Engineer: The target is the bacterial flagellar protein FliJ: MKKFRYRMENILQIKVKLEEQAKNAYRIARLRLTREEEKLDRMEKQKSSYEDMLRELRTSKLDLREIRHCEEAIKIMKIKIGQQKNVVKEAEKRLEAARIKLKDAMAERKIQERLKQNAFEAYMLEYEAEERKEADERNSFRYSNLTLGEEDR

The starting minibinder is: SEAIRREGWRVIRAYAEAEPDDEEAANRATQALIRMLDEATTEGDLEIVHAFIRLFIRMFLRRQ

Modelled complex:
């Protein structure tokens, strides 16, 4: 009886590993995006705090130097937020690229697994046909022996 | 890196020199490439390993 051997097993092993690598890359890209989004959120909250302070300073009308310092802080925060928005956008692009690479690696691995399953099903059909043939030959032998035994008695 | 390129060509040459039906040579090349994937730490090194994997798959399929 011959055992099932899949001729393309080496390719399947490689595709499984490539999918694993792509999954890890996707996870890392997601963590990076989350970190950069959290940075942006903190910057927005800090800018909002300066805006609240500036509103209060303007209503008091008592401290022009503090008003100018606060206005400059807000100006700087706007620049930093703009820069951080670009960083988030680049992290989003990297995540999308990693998602596409993972999707493609999954599809390639699934194709190879389907091909292996098809080969195994073909093997099983051949194996079952051989078993039926052997069983039929065995039954013919038993039938002949019973007939011969009865002739002797 | 240069170490990765050197190892990739060593793997490819060893497989190329083996008989086309040498299953163990194909298995050795496969495991070496998988190890190189696990050891690659930079995007550049990963691209190099992927190129050797594509070359190996072409050679392997041709021999089937």

Analyst: Every structure and outcome here comes from computation, not from an assay.

Engineer: The first design is I57L/F60R, in binder helix 3. I57 grazes target I11 and K15, while F60 rests against target M8, N10 and I11. Is the pair predicted to harm or help the complex?

Analyst: It is very harmful, leaving no reliable predicted placement. Arginine probably suits the largely nonpolar patch under F60 poorly, though the two replacements aren't separated here.

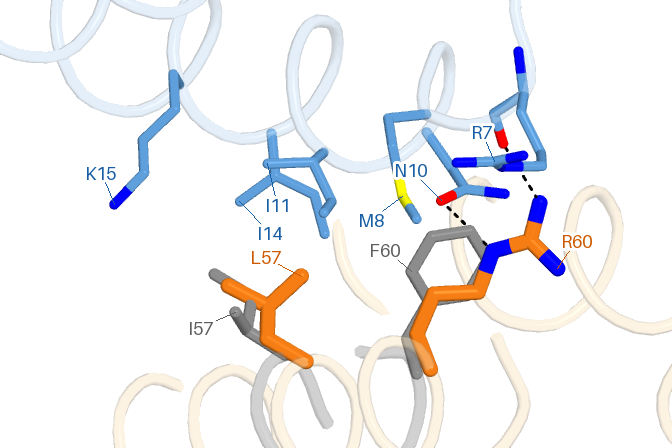
I57L/F60R near target M8, N10, I11 and I14, with old side chains gray, new ones orange and target residues blue. Here and below, any dashes link polar atoms that lie close in one sampled model; the description keeps to bonds found in a majority of the models.

Engineer: Could Q31K/I57L boost binding? Q31, in binder helix 2, hydrogen-bonds to target Q13.

Analyst: No, predicted binding falls. L57 settles against target I11 and I14, but K31 makes no lasting contact, so the lost hydrogen bond may be the cost. The complex still forms with L57, which points toward F60R as the earlier problem.

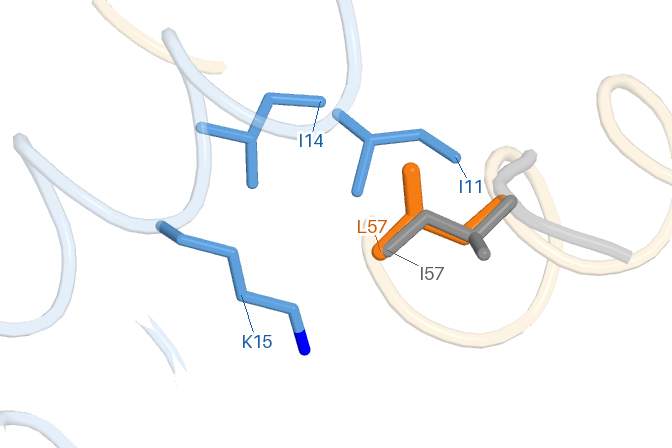
I57L beside target I11, I14 and K15.

Engineer: Binder I53, in helix 3, leans on target I14. Is I53G predicted to bind better?

Analyst: No, far worse, with no dependable arrangement of the complex. Glycine removes the side chain covering I14 and tends to loosen helices, and either effect could matter.

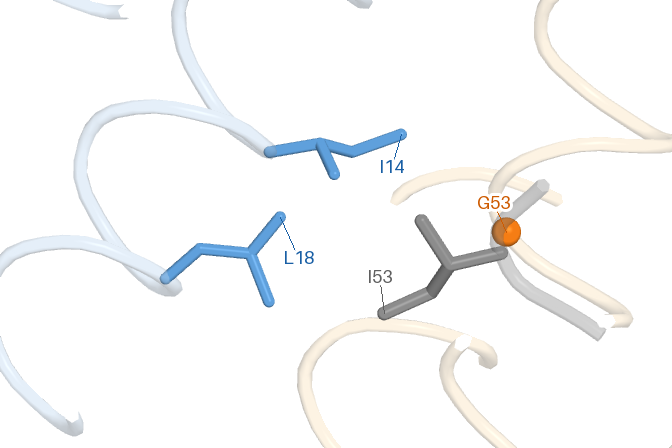
I53G beside target I14 and L18.

Engineer: Q64, at the binder's tail, touches target M8 and forms a backbone hydrogen bond with target R7. Does Q64K help or harm?

Analyst: The prediction is harm. K64 keeps M8, but loses the hydrogen bond and sits near target R5, where the positive charges probably repel. New contacts between binder L37 and target Q21 don't compensate.

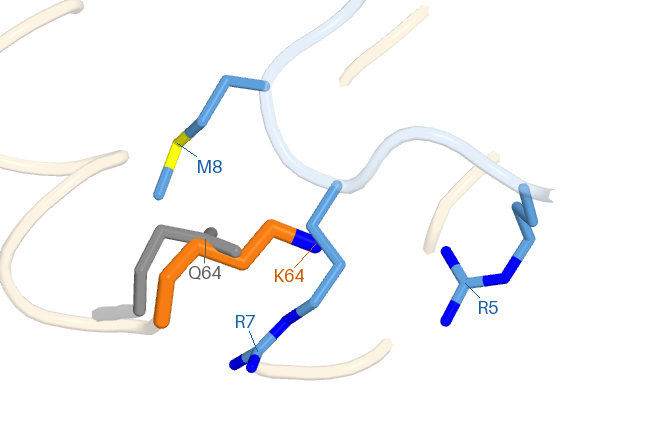
Q64K beside target R5, R7 and M8.

Engineer: Could I34E/F60L strengthen binding? Binder I34, in helix 2, lies against target Q13 and K17, and F60 covers the M8, N10 and I11 patch.

Analyst: No, binding is expected to weaken. E34 keeps both neighbors and hydrogen-bonds to Q13, but L60 only brushes N10 and I11. Binder A26 and Q31 lose their hydrogen bonds, and T30 its packing against target N10. Leucine may be too small to replace the ring, though E34 could share the blame.

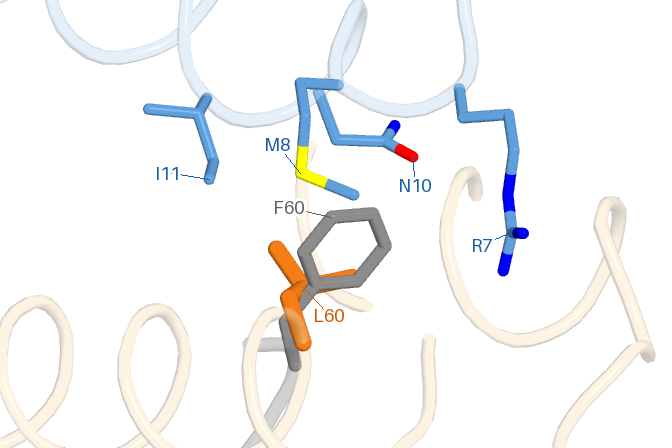
F60L beside target R7, M8, N10 and I11.

Engineer: Is F60S, changing that ring alone, predicted to make the better binder?

Analyst: No, a far worse one. S60 hardly reaches target I11, and binder A26 loses its backbone hydrogen bond to target N10, although binder L37 gains contact with target Q21. This isolates position 60 and suggests it needs a large nonpolar surface.

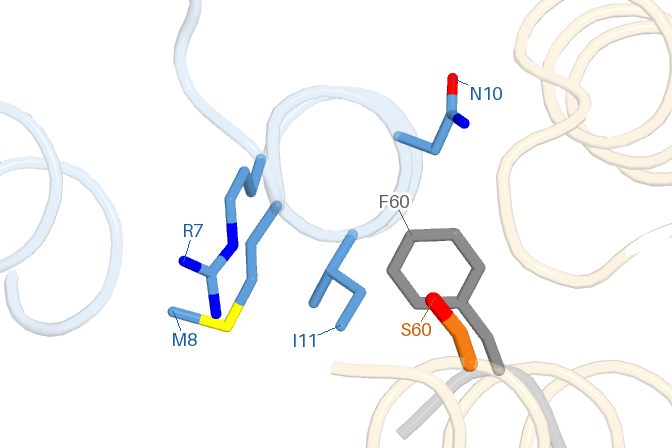
F60S beside target R7, M8, N10 and I11.

Engineer: Is I34K/H50K harmful or helpful? I34 meets target Q13 and K17, while H50, in binder helix 3, skims target L18 and Q21.

Analyst: Helpful in the prediction, and this becomes the current lead. K34 lies along K17, giving up Q13, and K50 rests on L18. Lysine's long hydrocarbon stem can cover a neighbor while its charge stays in water. That may explain the gain, but neither replacement can be credited alone.

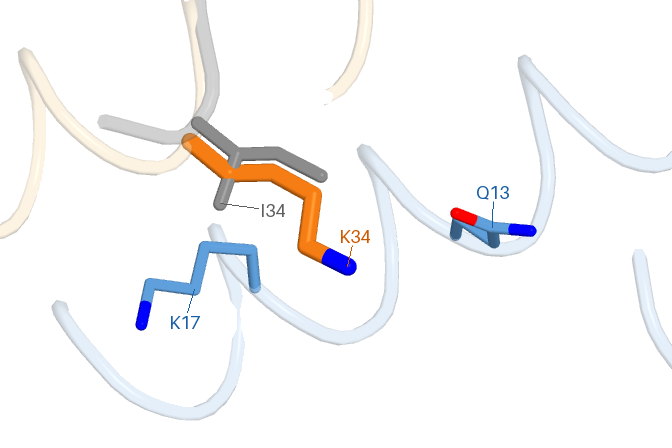
I34K beside target Q13 and K17.

Engineer: Could K50R/F56M improve on the current lead? In binder helix 3, K50 contacts target L18 and F56 contacts target I14.

Analyst: No, predicted binding drops sharply, and the binder finds no convincing position. Flexible methionine may cover I14 less well than a ring, or arginine's broad tip may fit badly near L18.

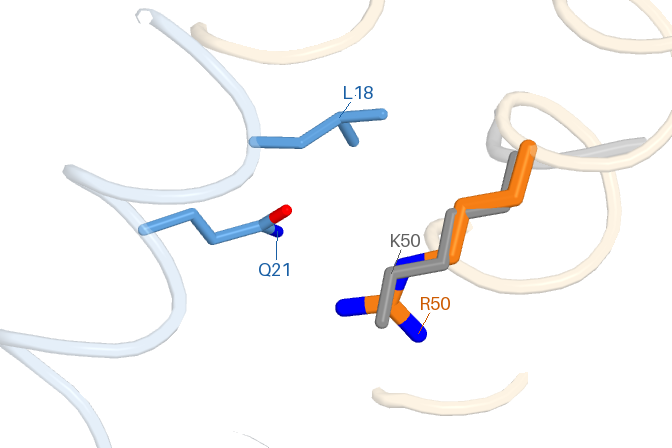
K50R beside target L18 and Q21.

Engineer: E17, in binder helix 1, has no persistent contact with the target. Is E17A predicted to bind better?

Analyst: Yes, and it joins I34K/H50K in the current lead. A17 doesn't engage the target either, so contacts don't explain the gain. Alanine favors helices and might steady the binder's fold.

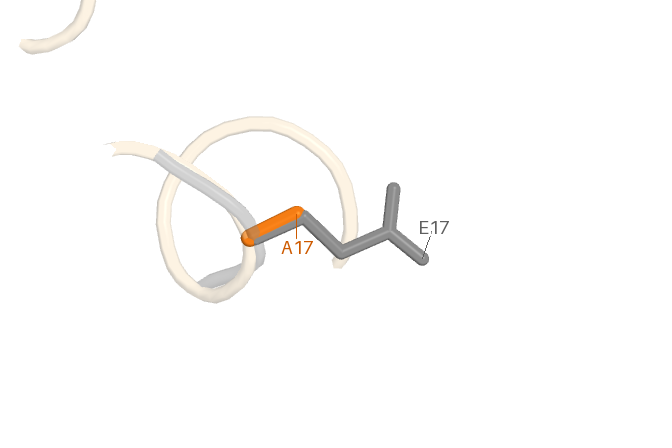
E17A, with no target residue close enough to draw.

Engineer: Does I4M/M59I harm or help? Neither I4 in binder helix 1 nor M59 in helix 3 holds on to the target.

Analyst: It is predicted to be roughly neutral, so the current lead stays. The new residues also remain out of contact, and these nonpolar swaps presumably leave the binding face intact.

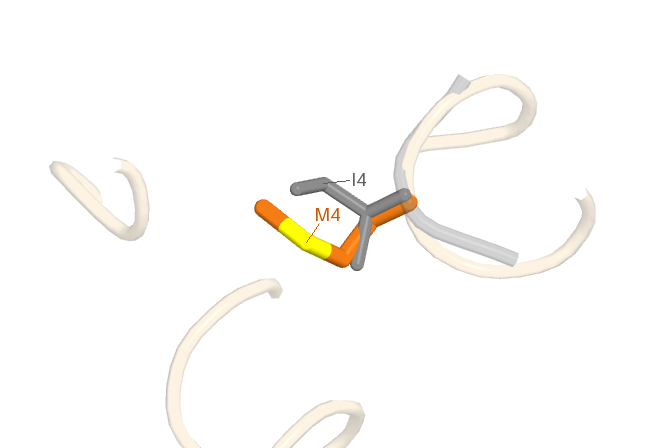
I4M, with no target residue close enough to draw.

Engineer: Could K34R/I53T boost binding? Binder K34 runs along target K17, and I53 now touches both target I14 and L18.

Analyst: No, a large loss is predicted. R34 adds packing and a hydrogen bond with target Q13, but brings its positive charge close to K17. T53 keeps I14 and loses L18. Repulsion, thinner nonpolar cover or both may outweigh the gains, which include binder D38 against K17 and binder I57 against I14.

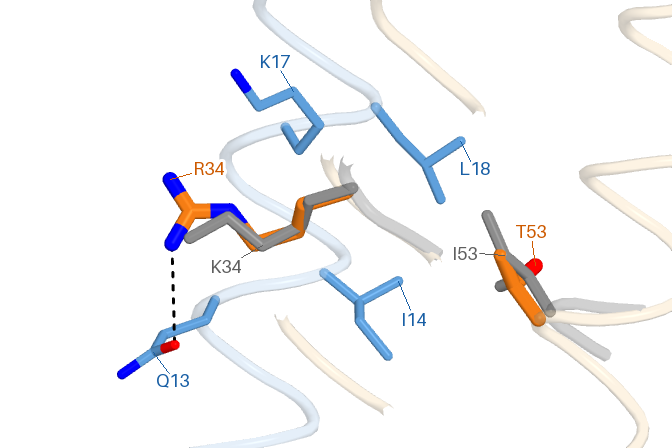
K34R/I53T beside target Q13, I14, K17 and L18.

Engineer: L61, late in binder helix 3, sits against target M8 and I11. Is L61G the better predicted binder?

Analyst: No, it is worse. G61 keeps neither contact, which suggests that leucine's cover of this nonpolar pair is useful.

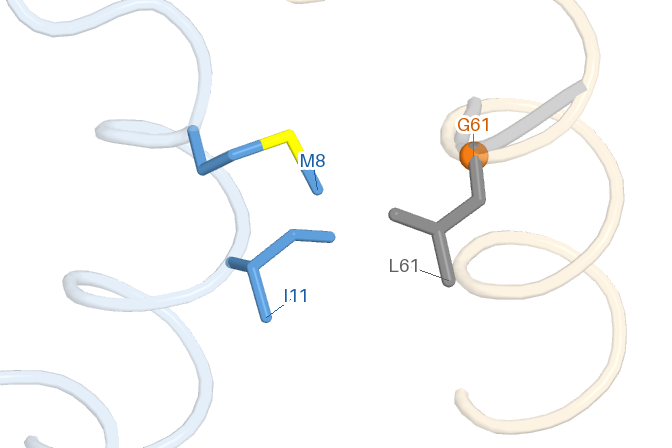
L61G beside target M8 and I11.

Engineer: Is L37A/I57W helpful or harmful? L37, in binder helix 2, meets target K17 and L18, and I57 now rests on target I11.

Analyst: Very harmful, with no trustworthy complex predicted. Alanine may leave a gap over L18, while tryptophan may crowd the space by I11. Either could be responsible.

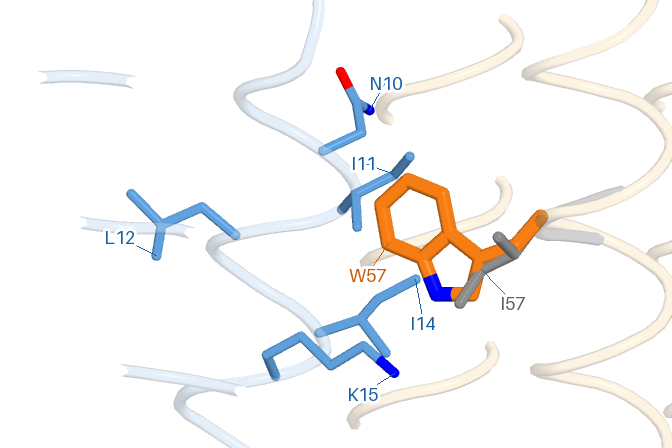
I57W laid onto the earlier design's pose, near target N10, I11, I14 and K15.

Engineer: Could I53L/I57Y tighten binding? These binder isoleucines cover target I14 and L18, and target I11, respectively.

Analyst: No, binding is predicted to be much weaker, and the placement becomes uncertain. Tyrosine may be too bulky at 57, as suspected for tryptophan, but leucine's different branching at 53 could also spoil the fit.

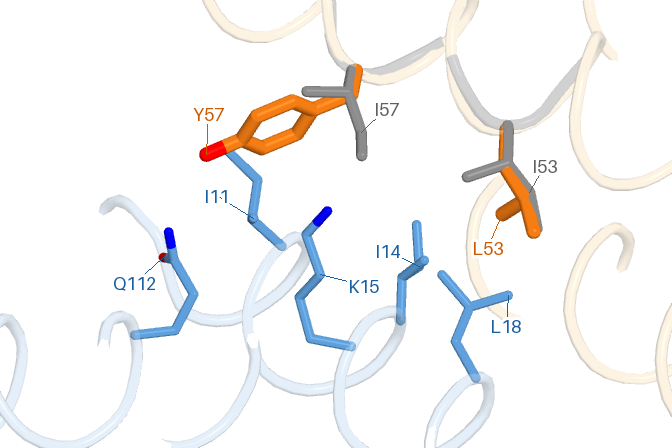
I53L/I57Y laid onto the earlier design's pose, near target I11, I14, K15 and L18.

Engineer: Is T30S/L37A predicted to bind better? T30, in binder helix 2, hydrogen-bonds to target N10 and nestles against N10 and I14. L37 lies over target K17 and L18.

Analyst: No, far worse, without a credible docking position. Serine keeps a hydroxyl but lacks threonine's methyl, so both replacements remove nonpolar surface. L37A has now appeared in two large losses, making it a suspect, though it never appears alone.

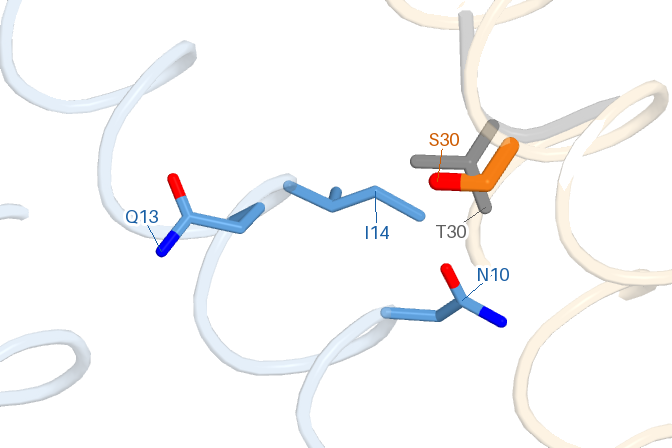
T30S beside target N10, Q13 and I14.

Engineer: Does K50I/F60D harm or help? Binder K50 touches target L18, and F60 spans target M8, N10 and I11.

Analyst: The prediction is severe harm, with no settled complex. A short, charged aspartate probably cannot cover that patch, consistent with the other losses at 60. The effect of K50I remains unknown.

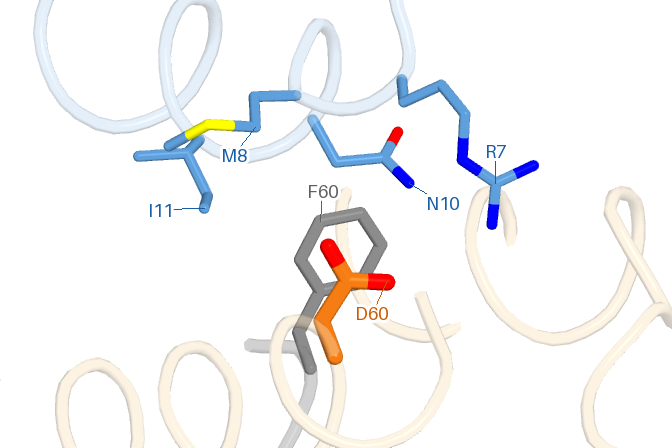
F60D beside target R7, M8, N10 and I11.

Engineer: Could E43P/I57D boost binding? In binder helix 3, E43 forms a salt bridge with target K101 in the current lead, and I57 contacts target I11.

Analyst: No, predicted binding falls steeply, and no clear binding mode emerges. Proline removes the bridging charge and may distort the helix, while aspartate puts a charge against nonpolar I11. Their shares can't be separated.

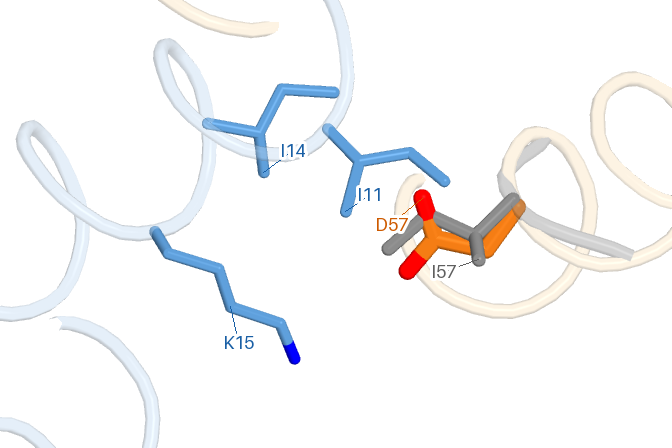
I57D laid onto the earlier design's pose, near target I11, I14 and K15.

Engineer: Which design is best overall?

Analyst: The one carrying E17A/I34K/H50K, which has a confidently modelled interface and is predicted to bind far better than the start.

Its sequence is: SEAIRREGWRVIRAYAAAEPDDEEAANRATQALKRMLDEATTEGDLEIVKAFIRLFIRMFLRRQ

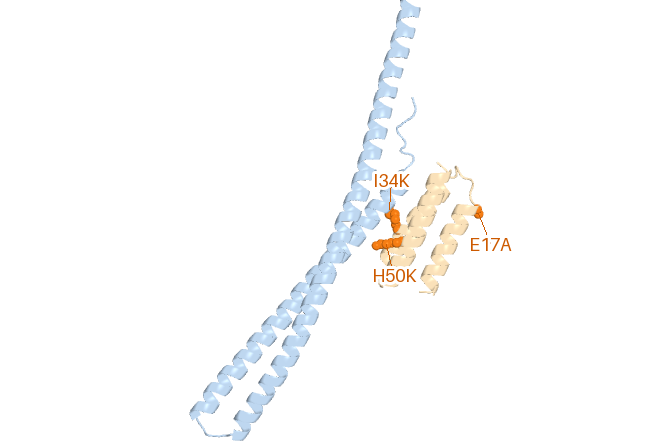
The whole final complex, with the target pale blue, the binder pale orange and side chains that differ from the start as orange spheres.

Engineer: What does this target want from a binder?

Analyst: The predictions favor nonpolar cover along target M8, I11, I14 and L18. The clearest evidence, from single replacements, supports binder F60 as a large ring, I53 as a branched hydrophobic residue and L61 as cover for M8 and I11. L37, F56 and a medium-sized aliphatic residue at 57 also look worth keeping, though that evidence comes from paired changes.

Around this strip, the best model has binder A26, N27 and T30 hydrogen-bonding to target N10, and Q31 to target Q13. Binder E23, D38 and E43 form salt bridges with target R5, K17 and K101, respectively. Lysines at binder 34 and 50 are favored as a pair, and alanine at 17 helps without touching the target.

The predictions disfavor glycine at binder 53 or 61, small or charged residues at 60, and lysine at 64 near target R5. Less certainly, they argue against bulky rings or aspartate at 57, alanine at 37, and arginine at 34 or 50.